# A minibinder against a VapC ribonuclease

A lone tryptophan lies among the leucines and phenylalanines of a largely helical site on the target, a VapC toxin family PIN domain ribonuclease from Acidobacteriota. Acidic and basic side chains share the same surface.

Target sequence: MSSFVLDNSISAAWCFQDQSTDYTEAVLGSLIAGAEAIVPAIWKLELANALVVAERRKKIAPEKSARFLRDLQQFAISMDLDGLEYVFATVLEHARLYHRSVYDASYLELAHRRRLPLATKDEPLLQAAKTLGISAFQP

Starting binder, 76 residues: MSLFEFILKLFLKRASKAKTKEEGRKVLSLFFKHFKGAEMDEEEAKLYEKYKKKIIKVLKKNVGDFVDDIEEIENQ

The two are predicted to dock like this:
Amino acid sequence: MSSFVLDNSISAAWCFQDQSTDYTEAVLGSLIAGAEAIVPAIWKLELANALVVAERRKKIAPEKSARFLRDLQQFAISMDLDGLEYVFATVLEHARLYHRSVYDASYLELAHRRRLPLATKDEPLLQAAKTLGISAFQP
Amino acid sequence: MSLFEFILKLFLKRASKAKTKEEGRKVLSLFFKHFKGAEMDEEEAKLYEKYKKKIIKVLKKNVGDFVDDIEEIENQ
């Protein structure tokens, strides 16, 4: 069973088809096959915010958002809370160094600490990960 | 398309790629396990049954008949 860190750019693409790629589809296929996604605490807030923003813009009905979240619960997506201890340390430091948000840096910290590959569509985040010795998740 | 239907389509795609009875059995086992105990509204139940039939048909074509095993796999 393989484990990987799941960036919100991937999970949002499962809800919003205009963001879907062959890669985001392949990552979902890995979860179907029994892989485990590990996410930082910020992931839930980012996904919830993406849904609220889309609802306010009438791109999705709240009922469809609820069904998306229900269907998402069927997968092994586990939250890592240990990263919260490093927000004012490693996370902040990496956000500064790579010119990324602290939200993005939380994924880098998690992938680095857990020695897990990172699944993301964000090319600058992937380049920062590569510099830290973090592999791209290959489904 | 909903995530529910998207998941069904991905299982059908995996079924289409199965080349051995072992691969086919694994696809079918994961399919039933994923939806076991799932609450489905009427439209979702229709989609589930439609894709279940398609998955079984493709598997029979590609890797042979599972008729005697399907109920056992579904009830695991």
């Amino acid at each position: 069973m393989s484990s990987f860190v799941l960036d919100n750019s991937i999970s949002a693409a499962w809800c919003f088809q205009d963001q879907s790629t062959d890669y985001t589809e392949a990552v979902l296929g890995s979860l179907i096959a029994g892989a485990e996604a590990i996410v930082p605490a910020i992931w839930k807030l980012e996904l919830a915010n993406a849904l609220v923003v889309a609802e306010r813009r009438k791109k999705i009905a709240p009922e469809k958002s609820a069904r998306f979240l229900r269907d998402l619960q069927q997968f092994a997506i586990s939250m890592d809370l240990d990263g919260l201890e490093y927000v004012f340390a490693t996370v902040l430091e990496h956000a500064r160094l790579y010119h990324r948000s602290v939200y993005d840096a939380s994924y880098l910290e998690l992938a680095h600490r857990r020695r897990l590959p990172l699944a993301t569509k964000d090319e600058p985040l992937l380049q920062a990960a590569k510099t830290l010795g973090i592999s791209a998740f290959q489904p | 398309m909903s995530l529910f239907e998207f998941i069904l389509k991905l299982f059908l795609k995996r079924a289409s790629k199965a080349k051995t009875k072992e691969e086919g059995r694994k696809v079918l086992s994961l399919f039933f396990k994923h939806f076991k105990g799932a609450e489905m509204d009427e439209e979702e139940a229709k989609l589930y049954e439609k894709y279940k039939k398609k998955i079984i048909k493709v598997l029979k074509k590609n890797v042979g008949d599972f008729v005697d095993d399907i109920e056992e796999i579904e009830n695991q």

All structures and binding outcomes here were computed, and none was tested by experiment. Each round introduced mutations into the best binder so far, the parent sequence, and compared the variant with it.

At the start, binder helix 1 laid Leu3, Phe6, Ile7, Leu10 and Phe11 across a surface that included target Leu28, Ile32, Phe68, Leu72 and Phe75. Binder His34, in helix 2, met target Gln74 and Phe75, while binder Asp41 and Glu44 faced the target's Arg67 and Arg70.

## The amino terminus and the flanks of helix 2

In round 1, with Met1Leu and Phe4Ile, predicted affinity decreased. Binder Met1 had only grazed target Gln17, and Phe4 had made a backbone hydrogen bond to target Asp71. The variant could not be placed reliably, and since isoleucine offers the same backbone groups, those contacts did not explain the loss.

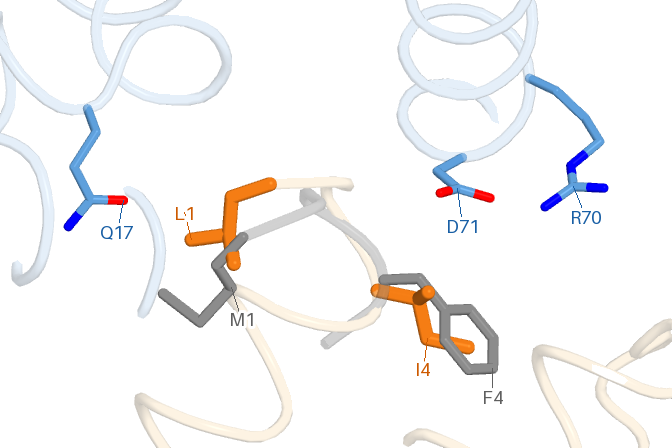
Phe4Ile and Met1Leu near target Gln17, Arg70 and Asp71, with old side chains gray, new ones orange and target residues blue. The close-ups each come from a single predicted structure, whose polar contacts are dashed; the discussion ignores those that don't recur across predictions.

When it came to Phe4Asn and Ile7Gln in round 2, modelled binding became much worse. Again no dependable pose emerged. Binder Ile7 had rested against target Phe75, and replacing two hydrophobic side chains with amides may have left helix 1 too polar for this surface.

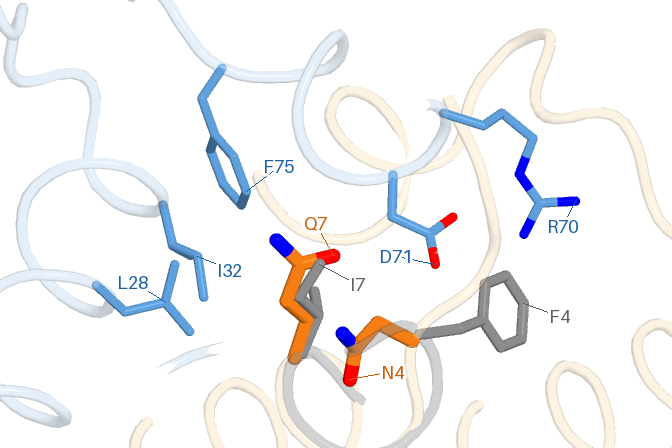
Phe4Asn and Ile7Gln, overlaid on the parent's pose, with target Leu28, Ile32, Asp71 and Phe75.

Round 3 combined Met1His with Ala38Tyr, and predicted affinity was compromised. Binder Ala38, in the loop after helix 2, had made no lasting target contact. The variant's placement was uncertain, leaving the cause unresolved.

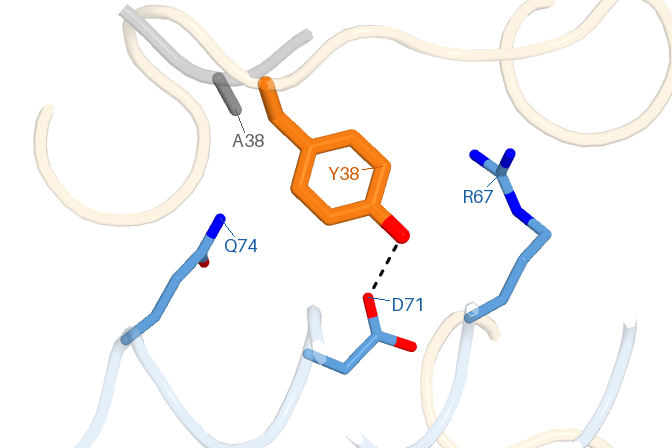
Ala38Tyr near target Arg67, Asp71 and Gln74.

For the Leu30Asn and Ala38Ile variant of round 4, computed binding improved. Position 30, in helix 2, gave up a marginal contact with target Ile32, while Ile38 reached target Arg70 and Gln74, whose methylene groups can support hydrophobic packing. Binder Leu3 also gained target Leu28, although Lys13 lost its salt bridge to target Glu25. The new packing may have helped, but neither mutation was tested alone. Both entered the parent sequence.

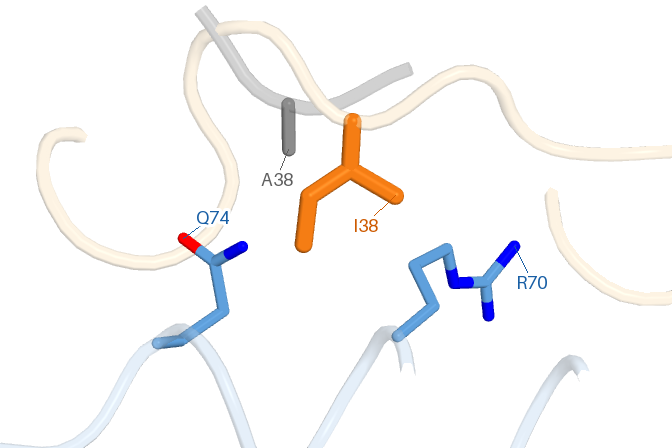
Ala38Ile beside target Arg70 and Gln74.

## Helix 1 and the hydrophobic surface

The Leu3Lys variant of round 5 was predicted to bind far worse than its parent. Leu3 had nestled against target Leu28, Phe68, Asp71 and Leu72, and with lysine no reliable pose remained. Burying a charge among mostly nonpolar neighbors was probably too costly, even with an aspartate nearby.

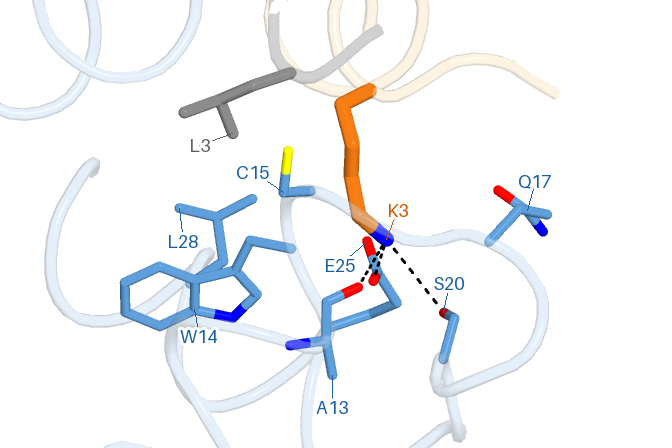
Leu3Lys with target Trp14, Gln17, Glu25 and Leu28.

With Phe6Leu and His34Leu in round 6, predicted affinity rose greatly. Phe6 had by then touched only target Glu25, whereas Leu6 also reached target Leu28. Leu34 kept the histidine's partners, target Gln74 and Phe75, but offered the aromatic ring a wholly nonpolar side chain. Either change could have improved the fit, and both were carried forward.

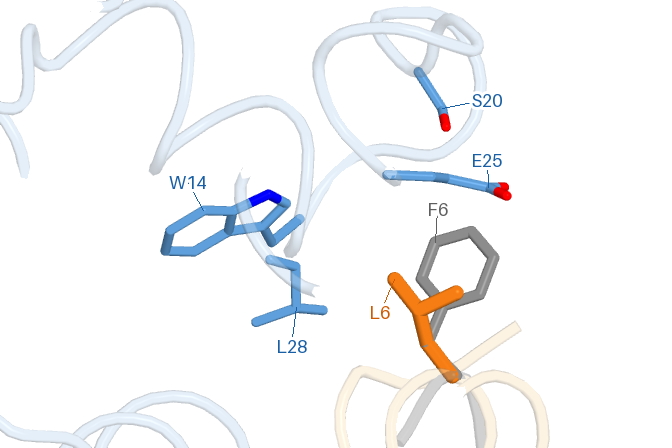
Phe6Leu near target Trp14, Glu25 and Leu28.

As for Met1Ala and Arg14Gln in round 7, modelled binding stayed about where it was. Ala1 brushed target Gln17 as methionine had. Binder Arg14 had lain against target Ile32 and Ala33; glutamine kept the former and hydrogen-bonded to the backbone of target Gly29. Neither original side chain seemed essential, and the parent sequence was retained.

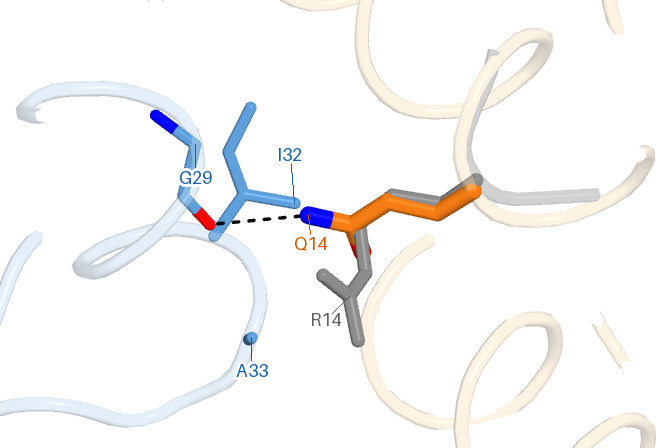
Arg14Gln beside target Gly29, Ile32 and Ala33.

Round 8 introduced Leu3Phe alone, and predicted affinity improved. Phenylalanine preserved the contacts with target Leu28, Phe68, Asp71 and Leu72 and extended to target Trp14 and Phe75. The larger ring apparently filled this aromatic-rich pocket more completely, outweighing the loss of binder Phe4's contacts with target Asp71. Phe3 joined the parent sequence.

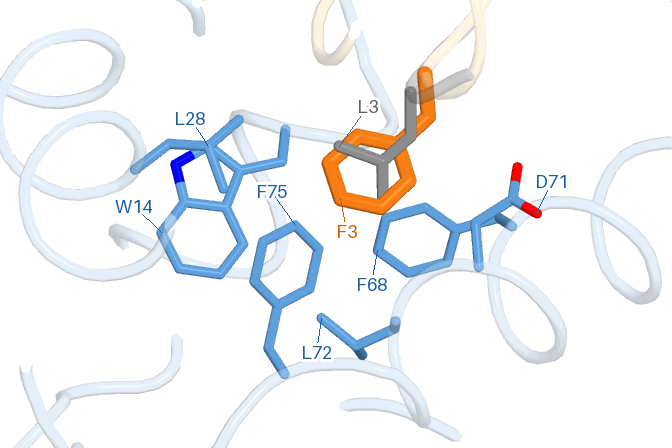
Leu3Phe among target Trp14, Leu28, Phe68, Leu72 and Phe75.

## The aromatic pocket and the arginine pair

For the Arg14Phe and Glu44Asp variant of round 9, computed binding deteriorated sharply. In the current parent, binder Arg14 had hydrogen-bonded to the backbone of target Gly29; phenylalanine could only lie against Gly29 and Ile32. In helix 3, Glu44 had formed salt bridges with target Arg67 and Arg70, but the shorter aspartate reached only Arg67. Binder Leu34 also lost target Gln74, and Ile38 lost target Arg70. Shortening the acid may have loosened this flank, though the two mutations were not separated.

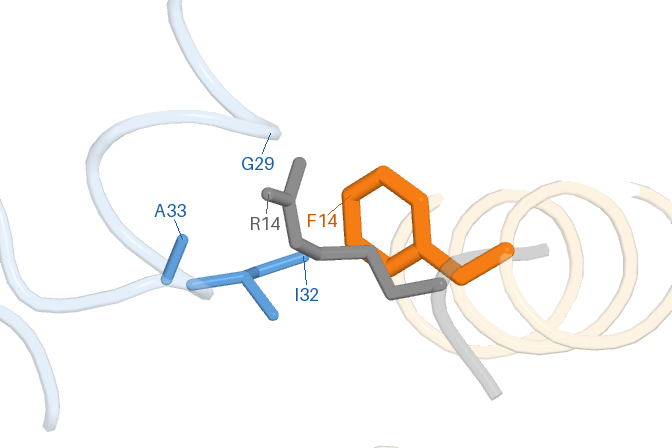
Arg14Phe beside target Gly29, Ile32 and Ala33.

The Phe3Gln and Asp41Leu variant of round 10 was judged a far weaker binder in the prediction. Of the pocket residues, Gln3 touched only target Phe68. In the loop before helix 3, Leu41 exchanged a salt bridge with target Arg67 for simple packing. A polar group in the pocket and a nonpolar one at the arginine were both plausible liabilities.

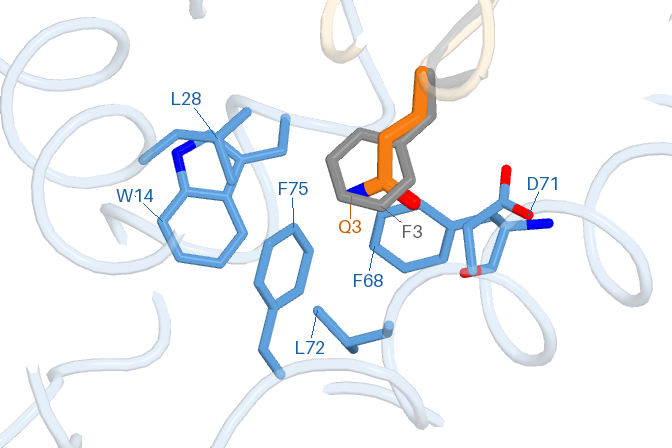
Phe3Gln among target Trp14, Leu28, Phe68, Leu72 and Phe75.

With Phe3Ile and Glu44Arg in round 11, predicted affinity fell. Ile3 retained target Trp14, Phe68 and Asp71 but lost Leu28, Leu72 and Phe75, suggesting that hydrophobicity alone did not fill the pocket. Arg44 paired with target Asp71 but brought positive charge close to target Arg67. Binder Glu39 gained a salt bridge to target Arg70, evidently without making up the deficit.

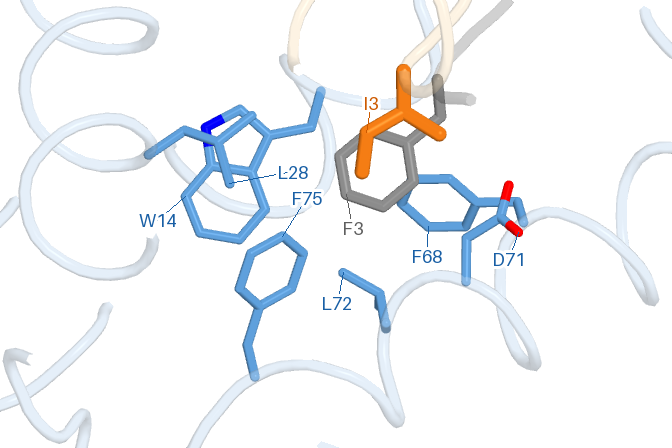
Phe3Ile among target Trp14, Leu28, Phe68, Leu72 and Phe75.

## The loop between helices 2 and 3

When it came to Glu39Gln in round 12, modelled binding was essentially unchanged. Both residues made a backbone hydrogen bond to target Arg70, so the side chain's charge appeared dispensable. The parent sequence kept Glu39.

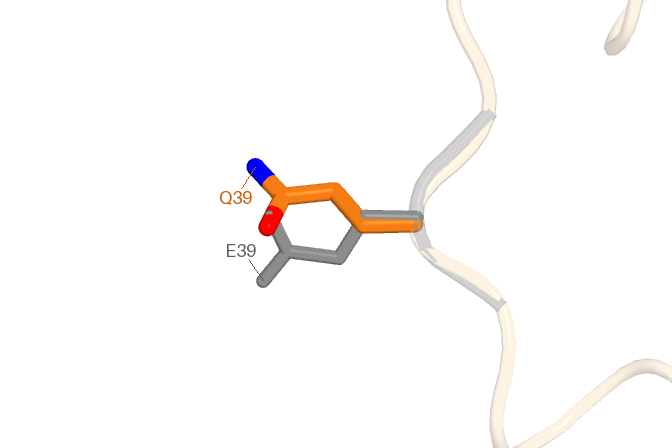
Glu39Gln, with no target residue near enough to be drawn.

Round 13 paired Arg14Ser with Ile38Val, and predicted affinity was about the same. Binder Ser14 lost the hydrogen bond to target Gly29 and only skimmed target Ile32, further evidence that this bond mattered little. Ile38 had by now contacted target Arg70, Asp71 and Gln74; the smaller valine relinquished only Asp71. Neither mutation was adopted.

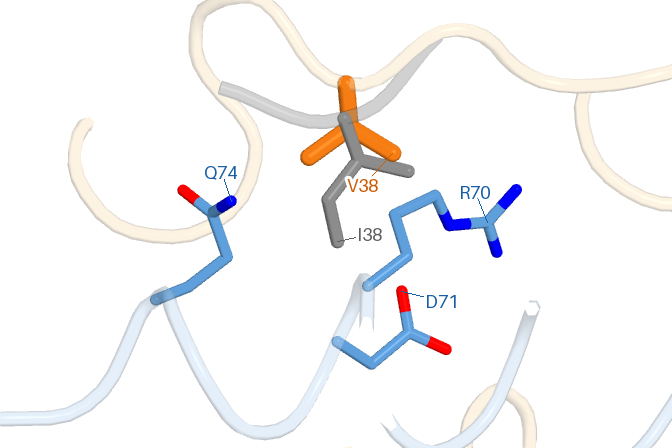
Ile38Val beside target Arg70, Asp71 and Gln74.

For the Met1Lys and Glu39Gln variant of round 14, computed binding remained much as before. Lys1 made the same glancing contact with target Gln17, and Gln39 preserved the backbone bond to target Arg70. Both side chains seemed peripheral, and the parent sequence stood.

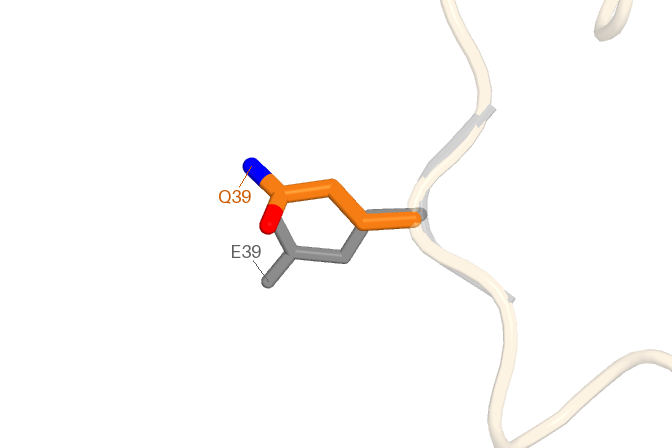
Glu39Gln in the double variant, with no target residue within drawing range.

The Asp41Gln and Glu44Trp variant of round 15 was predicted to bind much worse than its parent. Gln41 had no stable target contact, and Trp44 merely leaned on target Arg67, so the salt bridges from both positions vanished. Binder Ile38 and Glu39 also lost their hold on target Arg70. The two acids together had probably secured the loop against the arginines.

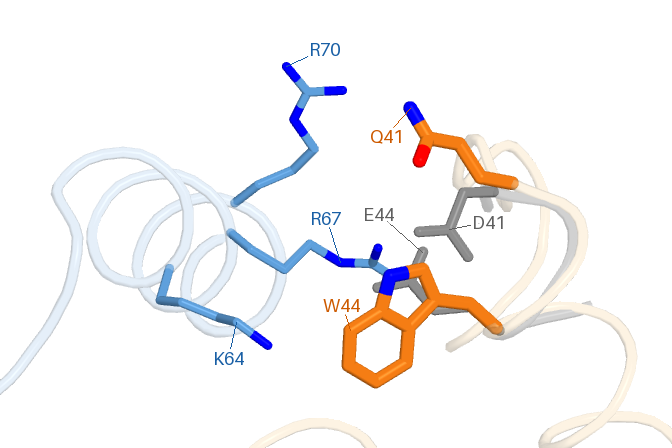
Glu44Trp and Asp41Gln near target Lys64, Arg67 and Arg70.

With Ile38Lys in round 16, predicted affinity declined. Lysine formed a salt bridge with target Asp71, but it gave up isoleucine's packing and placed a positive charge near target Arg70. Binder Glu44 also came close to the like-charged target Asp71. The new ion pair apparently did not repay these costs, and Ile38 stayed.

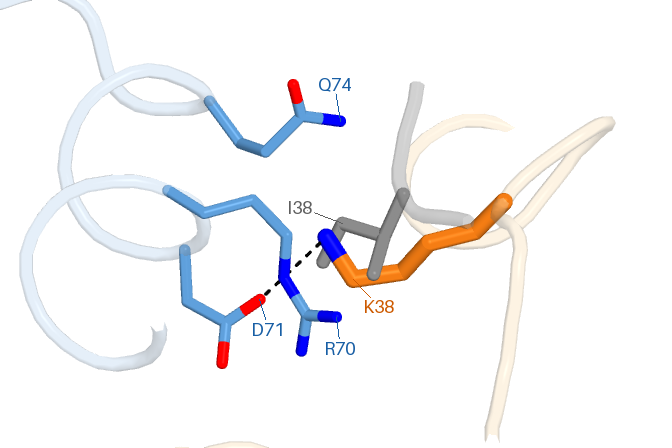
Ile38Lys beside target Arg70, Asp71 and Gln74.

## What the target wants from a binder

The best design came from round 8 and carried Leu3Phe, Phe6Leu, Leu30Asn, His34Leu and Ala38Ile. Its interface was modelled with confidence, and its predicted binding was far better than that of the starting binder.

Final sequence: MSFFELILKLFLKRASKAKTKEEGRKVLSNFFKLFKGIEMDEEEAKLYEKYKKKIIKVLKKNVGDFVDDIEEIENQ

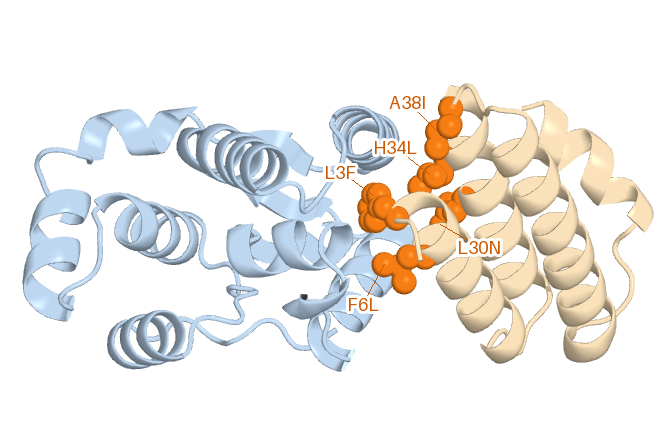
The final complex, with the target pale blue, the binder pale orange and the mutated side chains as orange spheres.

The predictions favored a large aromatic side chain at binder position 3, in the pocket formed by target Trp14, Leu28, Phe68, Leu72 and Phe75. Around it they favored a nonpolar face: leucines at binder positions 6 and 34, introduced together, alongside the existing Ile7, Leu10 and Phe11. At position 38, isoleucine or valine suited the surface of target Arg70 and Gln74.

They also favored acids at binder positions 41 and 44, with glutamate at 44 long enough to reach both target Arg67 and Arg70. Every variant that altered either acid fared worse, although each carried a second mutation. Binder positions 1, 14 and 39 tolerated some substitutions without gain.

The features to avoid, on these predictions, were charged or polar side chains at binder position 3, a more polar face on helix 1, positive charge beside the target's arginines, and loss of the acids that paired with them.